The target is a bacterial four helix bundle protein.

Target sequence (residues written without a prefix): MSGPDPPIAGPIHSYRDLRVWQQAMTLAEACYRITRQFPKEELYGMTSQIRRAAASVPANIAEGRGRESRGEYIQFLRVAQGSLKELETHLILSHRITLTSVENVEPLLTQCEAVGKMLRALIRSLESGRK

Starting antibody Fv (heavy chain H: and light chain L:, each numbered sequentially): VH: EVQLQQSGPELVKPGASVKMSCKASGYDFLFSLMHWVKQKPGQGLEWIGYINPEKGKTKYNEKFKGKATLTSDKSSSTAYMELSSLTSEDSAVYYCARYFGGPYWGQGTLVTVSA VL: DIVMTQSPATLSVTPGDRVSLSCRASQSISLYLHWYRQKSHESPRLLIKYADVLESGIPSRFSGSGSGSDFTLSINSVEPEDVGVYYCQNIFQFPFTFGSGTKLEIK

All structures and binding effects described here were computed, and none was measured.

## Mutant 1: H:S32E

According to the structural model, H:S32E sharply decreased binding relative to the starting design, the first reference. H:S32, in CDR-H1, had formed a hydrogen bond with the target's E106, whereas the mutant could not be placed reliably. Glutamate probably brought excess length and a repelling charge to that acidic partner.

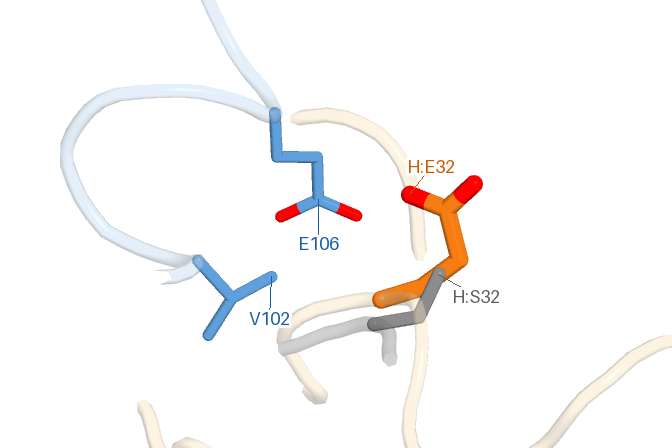
H:S32E is laid onto the reference pose near V102 and E106, with the old side chain gray, the new one orange and target residues blue. Here and below, any dashes link polar atoms that lie close in one sampled model; the text counts only contacts that most of the models share.

## Mutant 2: H:F31Y + H:F100L

The predicted effect of H:F31Y + H:F100L was strongly unfavorable. H:F31 had rested against H95, and H:F100, in CDR-H3, against E106 and L109. No dependable binding mode emerged. Either the added hydroxyl at H:31 or the lost ring at H:100 could have been responsible.

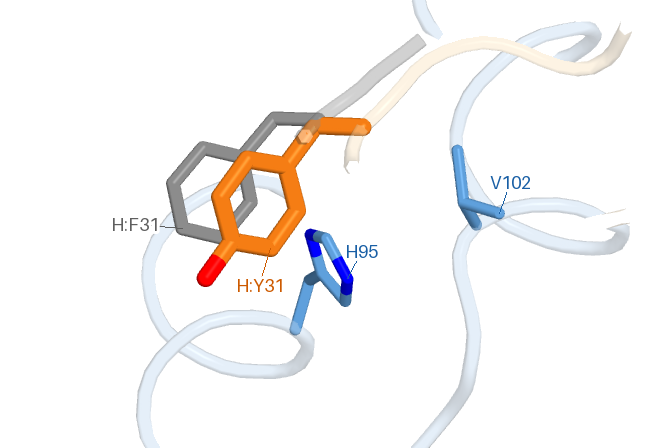
H:F31Y is shown with the target's H95 and V102.

## Mutant 3: H:F100L + L:S56R

Given H:F100L + L:S56R, the model expected greatly diminished binding, and its placement was again uncertain. L:S56, in CDR-L2, had hydrogen bonded to K117, so arginine risked charge repulsion. Sharing H:F100L with the previous mutant cast suspicion on the loss of that ring, although neither mutant isolated it.

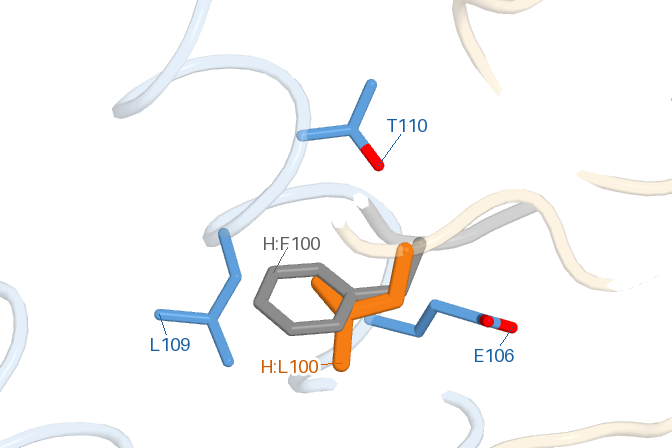
H:F100L is shown with the target's E106, L109 and T110.

## Mutant 4: H:F100Y + H:G101L + L:L54P

Compared with the reference, H:F100Y + H:G101L + L:L54P showed a predicted gain in affinity. H:Y100 kept the contact with E106 and exchanged L109 for P107 and T110. Where H:G101 had only grazed E113, leucine lay against E106 and L109 and made a backbone hydrogen bond to T110. L:P54 preserved a backbone hydrogen bond to K117, while H:L33 lost touch with V102.

Fuller coverage of this helix by CDR-H3 was a plausible explanation, though no single replacement could be credited. All three were carried into the new reference.

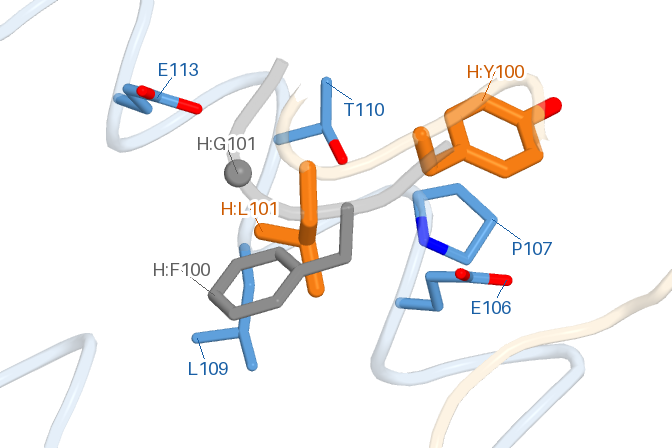
H:F100Y and H:G101L are shown with the target's E106, P107, L109, T110 and E113.

## Mutant 5: L:V53G

In the structural model, L:V53G weakened binding severely. This CDR-L2 valine had covered A114 and M118, and the glycine mutant had no trustworthy pose. Removing the side chain presumably uncovered that hydrophobic patch and may have loosened the loop.

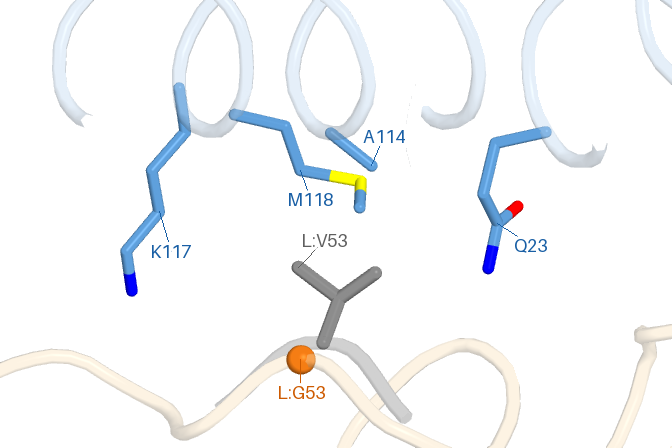
L:V53G is laid onto the reference pose near Q23, A114, K117 and M118.

## Mutant 6: H:N52Q + H:Y100F

The computed effect of H:N52Q + H:Y100F was very unfavorable. H:N52, in CDR-H2, had touched V102 and E103 and hydrogen bonded to the latter; glutamine retained only V102. H:Y50 also lost E103, and H:K57 gained a salt bridge to it. H:F100 touched the same residues as the tyrosine had. The contacts thus pointed toward a poorer fit around E103, without excluding a role for the missing hydroxyl.

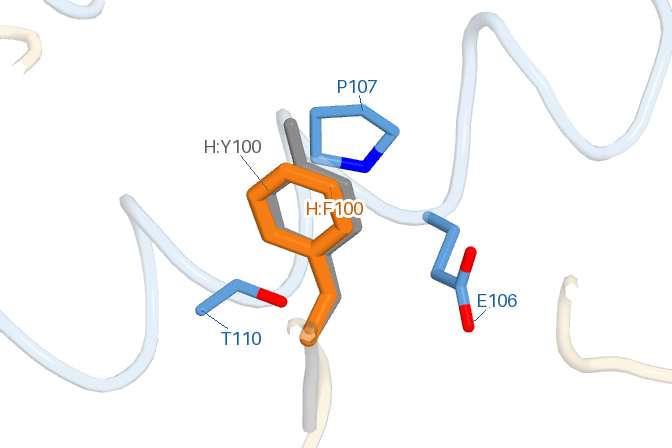
H:Y100F is shown with the target's E106, P107 and T110.

## Mutant 7: H:Y100L

With H:Y100L, the model expected much weaker binding and could not settle on a pose. Tyrosine had spanned E106, P107 and T110, a stretch that a flat ring probably covers better than a shorter, branched side chain. This single replacement supported the suspicion raised by mutants 2 and 3.

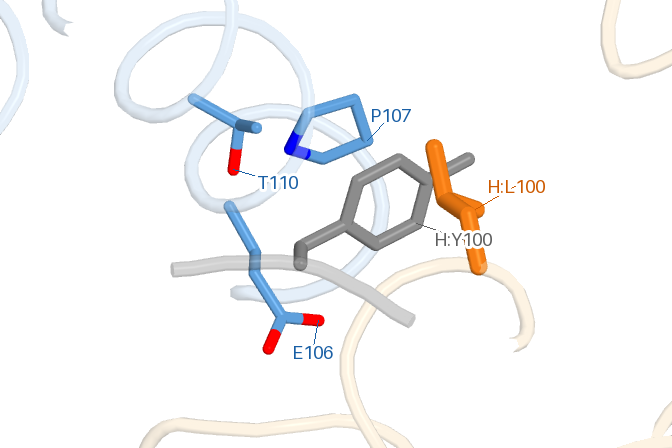
H:Y100L is laid onto the reference pose near E106, P107 and T110.

## Mutant 8: H:L101I + L:L31I + L:Y50K

Against the reference, H:L101I + L:L31I + L:Y50K showed a large predicted loss of affinity, with no reliable placement. H:L101 had contacted E106, L109 and T110, and L:L31, in CDR-L1, had touched Q23. L:Y50 had lain across T110, Q111 and A114. Trading that ring for a flexible, charged lysine was the most drastic change, but the isoleucines, which branch closer to the backbone, might also have fitted poorly.

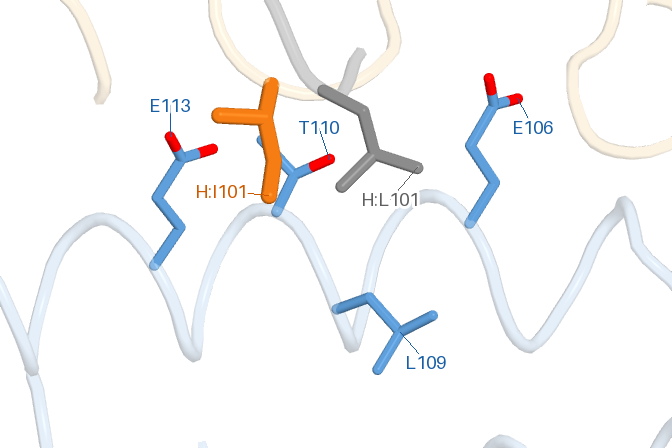
H:L101I is laid onto the reference pose near E106, L109, T110 and E113.

## Mutant 9: L:D52E

According to the model, L:D52E increased binding. Glutamate kept the aspartate's salt bridge with R19 and hydrogen bond to Q23, and additionally reached M118. Neighboring L:V53 gained contact with K117, and H:L33 regained V102. The extra methylene apparently improved packing without sacrificing the polar interactions. This mutant became the reference.

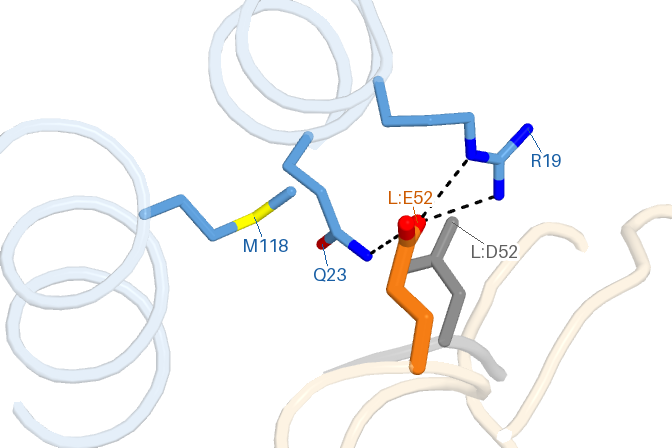
L:D52E is shown with the target's R19, Q23 and M118.

## Mutant 10: H:S32F + H:L101W + L:L31I

The modelled effect of H:S32F + H:L101W + L:L31I was heavily unfavorable, and the binding mode was unresolved. Phenylalanine could not supply the serine's side-chain hydrogen bond to E106, and tryptophan may have been too bulky for the leucine's place against L109 and T110. The contribution of L:L31I, beside Q23, again could not be separated.

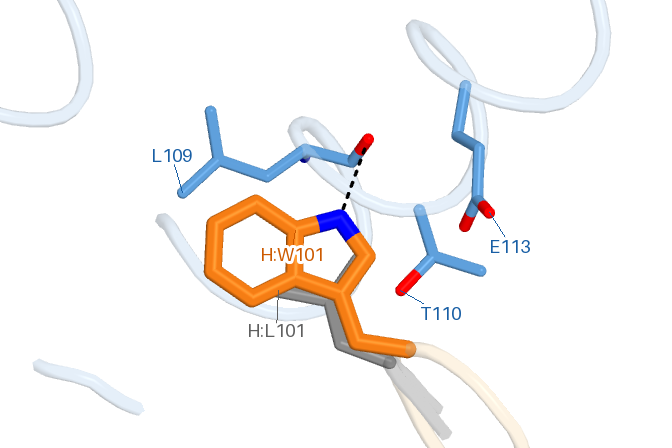
H:L101W is shown with the target's L109, T110 and E113.

## Mutant 11: H:L33E

Given H:L33E, the model expected far poorer binding and offered no convincing pose. The CDR-H1 leucine had nestled against V102 and E103, with its backbone hydrogen bonded to E106. Glutamate likely sacrificed hydrophobic contact while placing a negative charge near two others, echoing mutant 1.

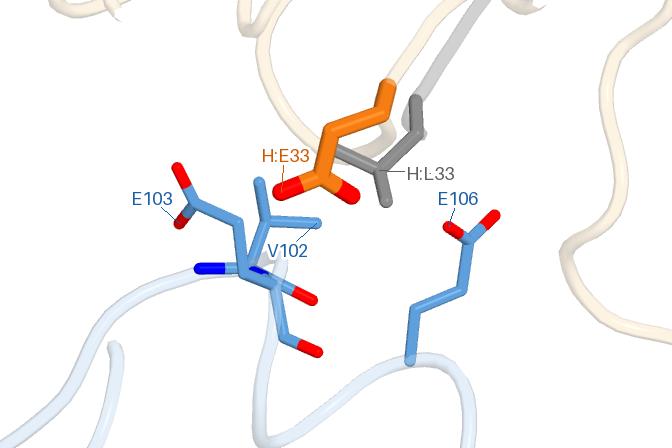
H:L33E is laid onto the reference pose near V102, E103 and E106.

## Mutant 12: H:L101R + L:S30R

Relative to the reference, H:L101R + L:S30R showed essentially no change in predicted affinity. H:R101 only skimmed the helix, giving up the leucine's packing and backbone hydrogen bond. L:R30 formed a salt bridge with E29, where serine had merely brushed T26, and H:F31 gained V102. L:K49 lost both a salt bridge with E113 and an awkward approach to K117, and L:S56 lost its hydrogen bond. Gains and losses may have cancelled, and neither replacement was kept.

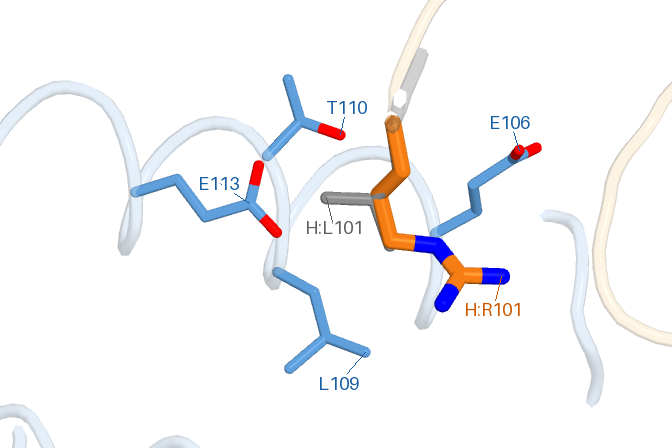
H:L101R is shown with the target's E106, L109, T110 and E113.

## Mutant 13: H:K55Y + H:L101P + L:V53F

The structural model indicated that H:K55Y + H:L101P + L:V53F greatly decreased binding, and the pose shifted. H:Y55 made only glancing contact with T98 and S101, where lysine had made no steady contact. H:P101, lacking a backbone NH, lost the leucine's hold on L109 and T110. L:F53 kept K117 and M118 but lost A114.

Some new packing appeared elsewhere, but the hydrogen bonds from H:S32 to E106 and H:E54 to H95 disappeared. Either the proline or the larger ring at L:53 could have displaced the binder.

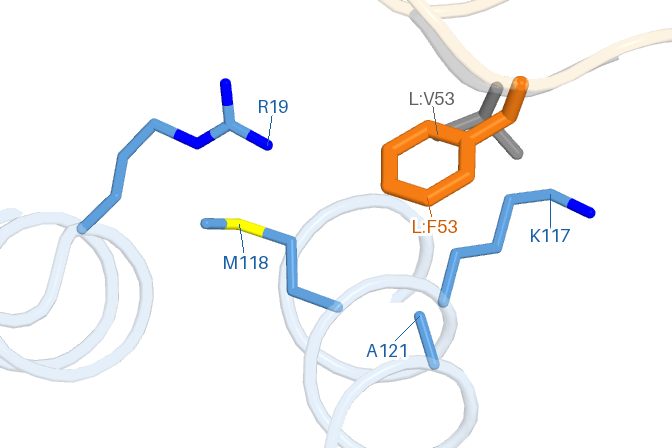
L:V53F is shown near R19, K117, M118 and A121, with the old binder laid onto the new pose.

## Mutant 14: L:E52S

The predicted effect of L:E52S was unfavorable, though not drastically so. Serine retained the hydrogen bond to Q23 but lost the R19 salt bridge and the packing against R19 and M118. H:L101, L:Y50 and L:V53 also lost contacts. Together with mutant 9, this suggested that both charge and reach mattered here.

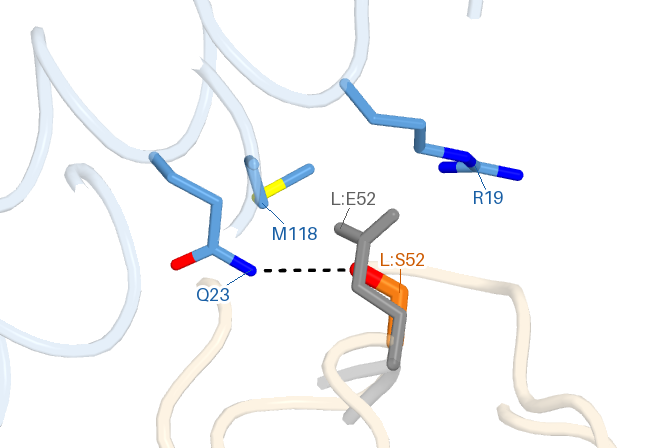
L:E52S is shown with the target's R19, Q23 and M118.

## Mutant 15: L:Y50N

For L:Y50N, the model expected much diminished binding, with no dependable pose. This CDR-L2 tyrosine had covered T110, Q111 and A114 and hydrogen bonded to the backbone of P107, while its own backbone bonded to Q23. Asparagine was probably too small to do the same. Like the lysine in mutant 8, it lacked the broad aromatic face.

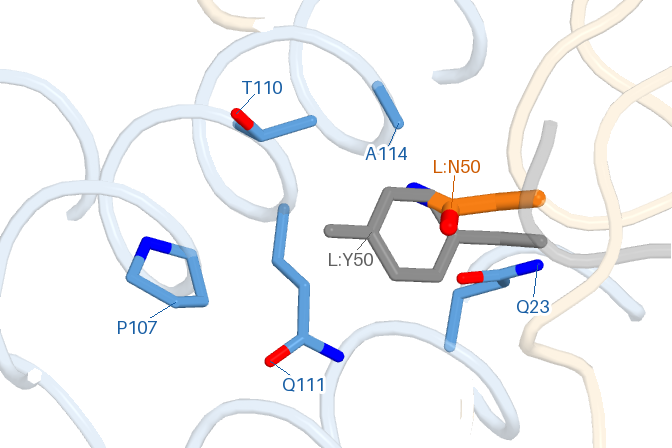
L:Y50N is shown with the target's Q23, P107, T110, Q111 and A114.

## Mutant 16: H:Y99L + L:K49Q

Compared with the reference, H:Y99L + L:K49Q showed a predicted gain in affinity. Neither residue at H:99 contacted the target steadily. The framework residue L:K49 had formed a salt bridge with E113 but also sat near the positive K117; glutamine only lightly touched T110. L:S56 lost its hydrogen bond to K117.

Relief of charge repulsion or an indirect effect on CDR-H3 might have helped, but the contacts did not clearly explain the gain. Both replacements were kept.

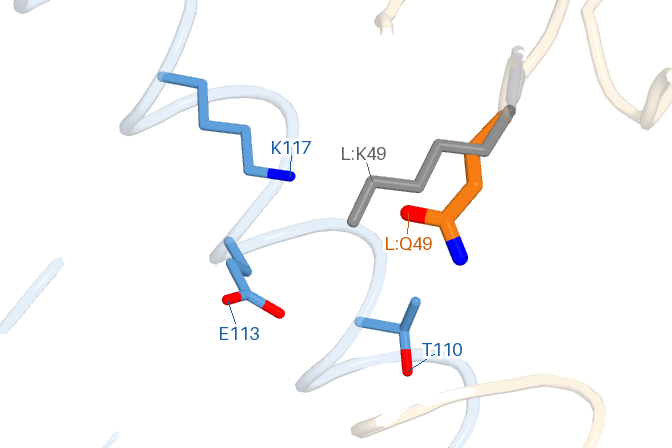
L:K49Q is shown with the target's T110, E113 and K117.

## The resulting design

Mutant 16 was the best overall, with a confidently modelled interface and much stronger predicted binding than the start. It carried H:Y99L + H:F100Y + H:G101L + L:K49Q + L:D52E + L:L54P.

Final sequence: VH: EVQLQQSGPELVKPGASVKMSCKASGYDFLFSLMHWVKQKPGQGLEWIGYINPEKGKTKYNEKFKGKATLTSDKSSSTAYMELSSLTSEDSAVYYCARLYLGPYWGQGTLVTVSA VL: DIVMTQSPATLSVTPGDRVSLSCRASQSISLYLHWYRQKSHESPRLLIQYAEVPESGIPSRFSGSGSGSDFTLSINSVEPEDVGVYYCQNIFQFPFTFGSGTKLEIK

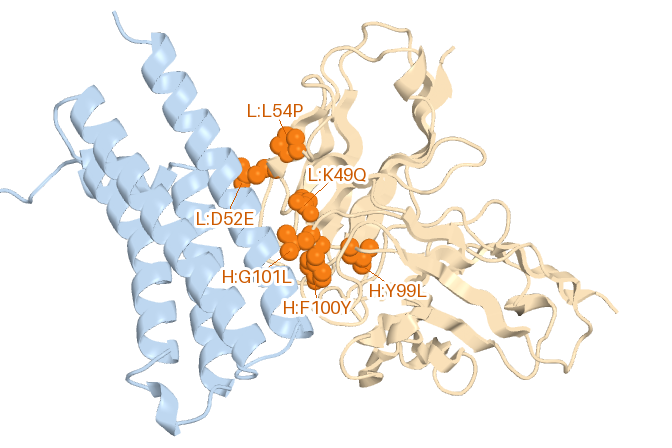
The final complex is shown with the target pale blue, the binder pale orange and side chains that differ from the start as orange spheres.

## What this target wants

The predictions favored broad coverage of the helix running from V102 to M118, with tyrosines at H:100 and L:50 around P107 and T110 and a compact hydrophobic valine at L:53 over A114 and M118. Leucine at H:101 suited L109 and T110, although it was never tested alone. At L:52, glutamate was preferred to aspartate or serine, pairing with R19 and Q23 while reaching M118.

Near the acidic E103 and E106, the models favored retaining the neutral H:S32, H:L33 and H:N52. They argued against adding negative charge at H:32 or H:33, replacing the rings at H:100 or L:50 with smaller side chains, or stripping the side chain from L:53. More tentatively, they favored a neutral residue at L:49, close to K117.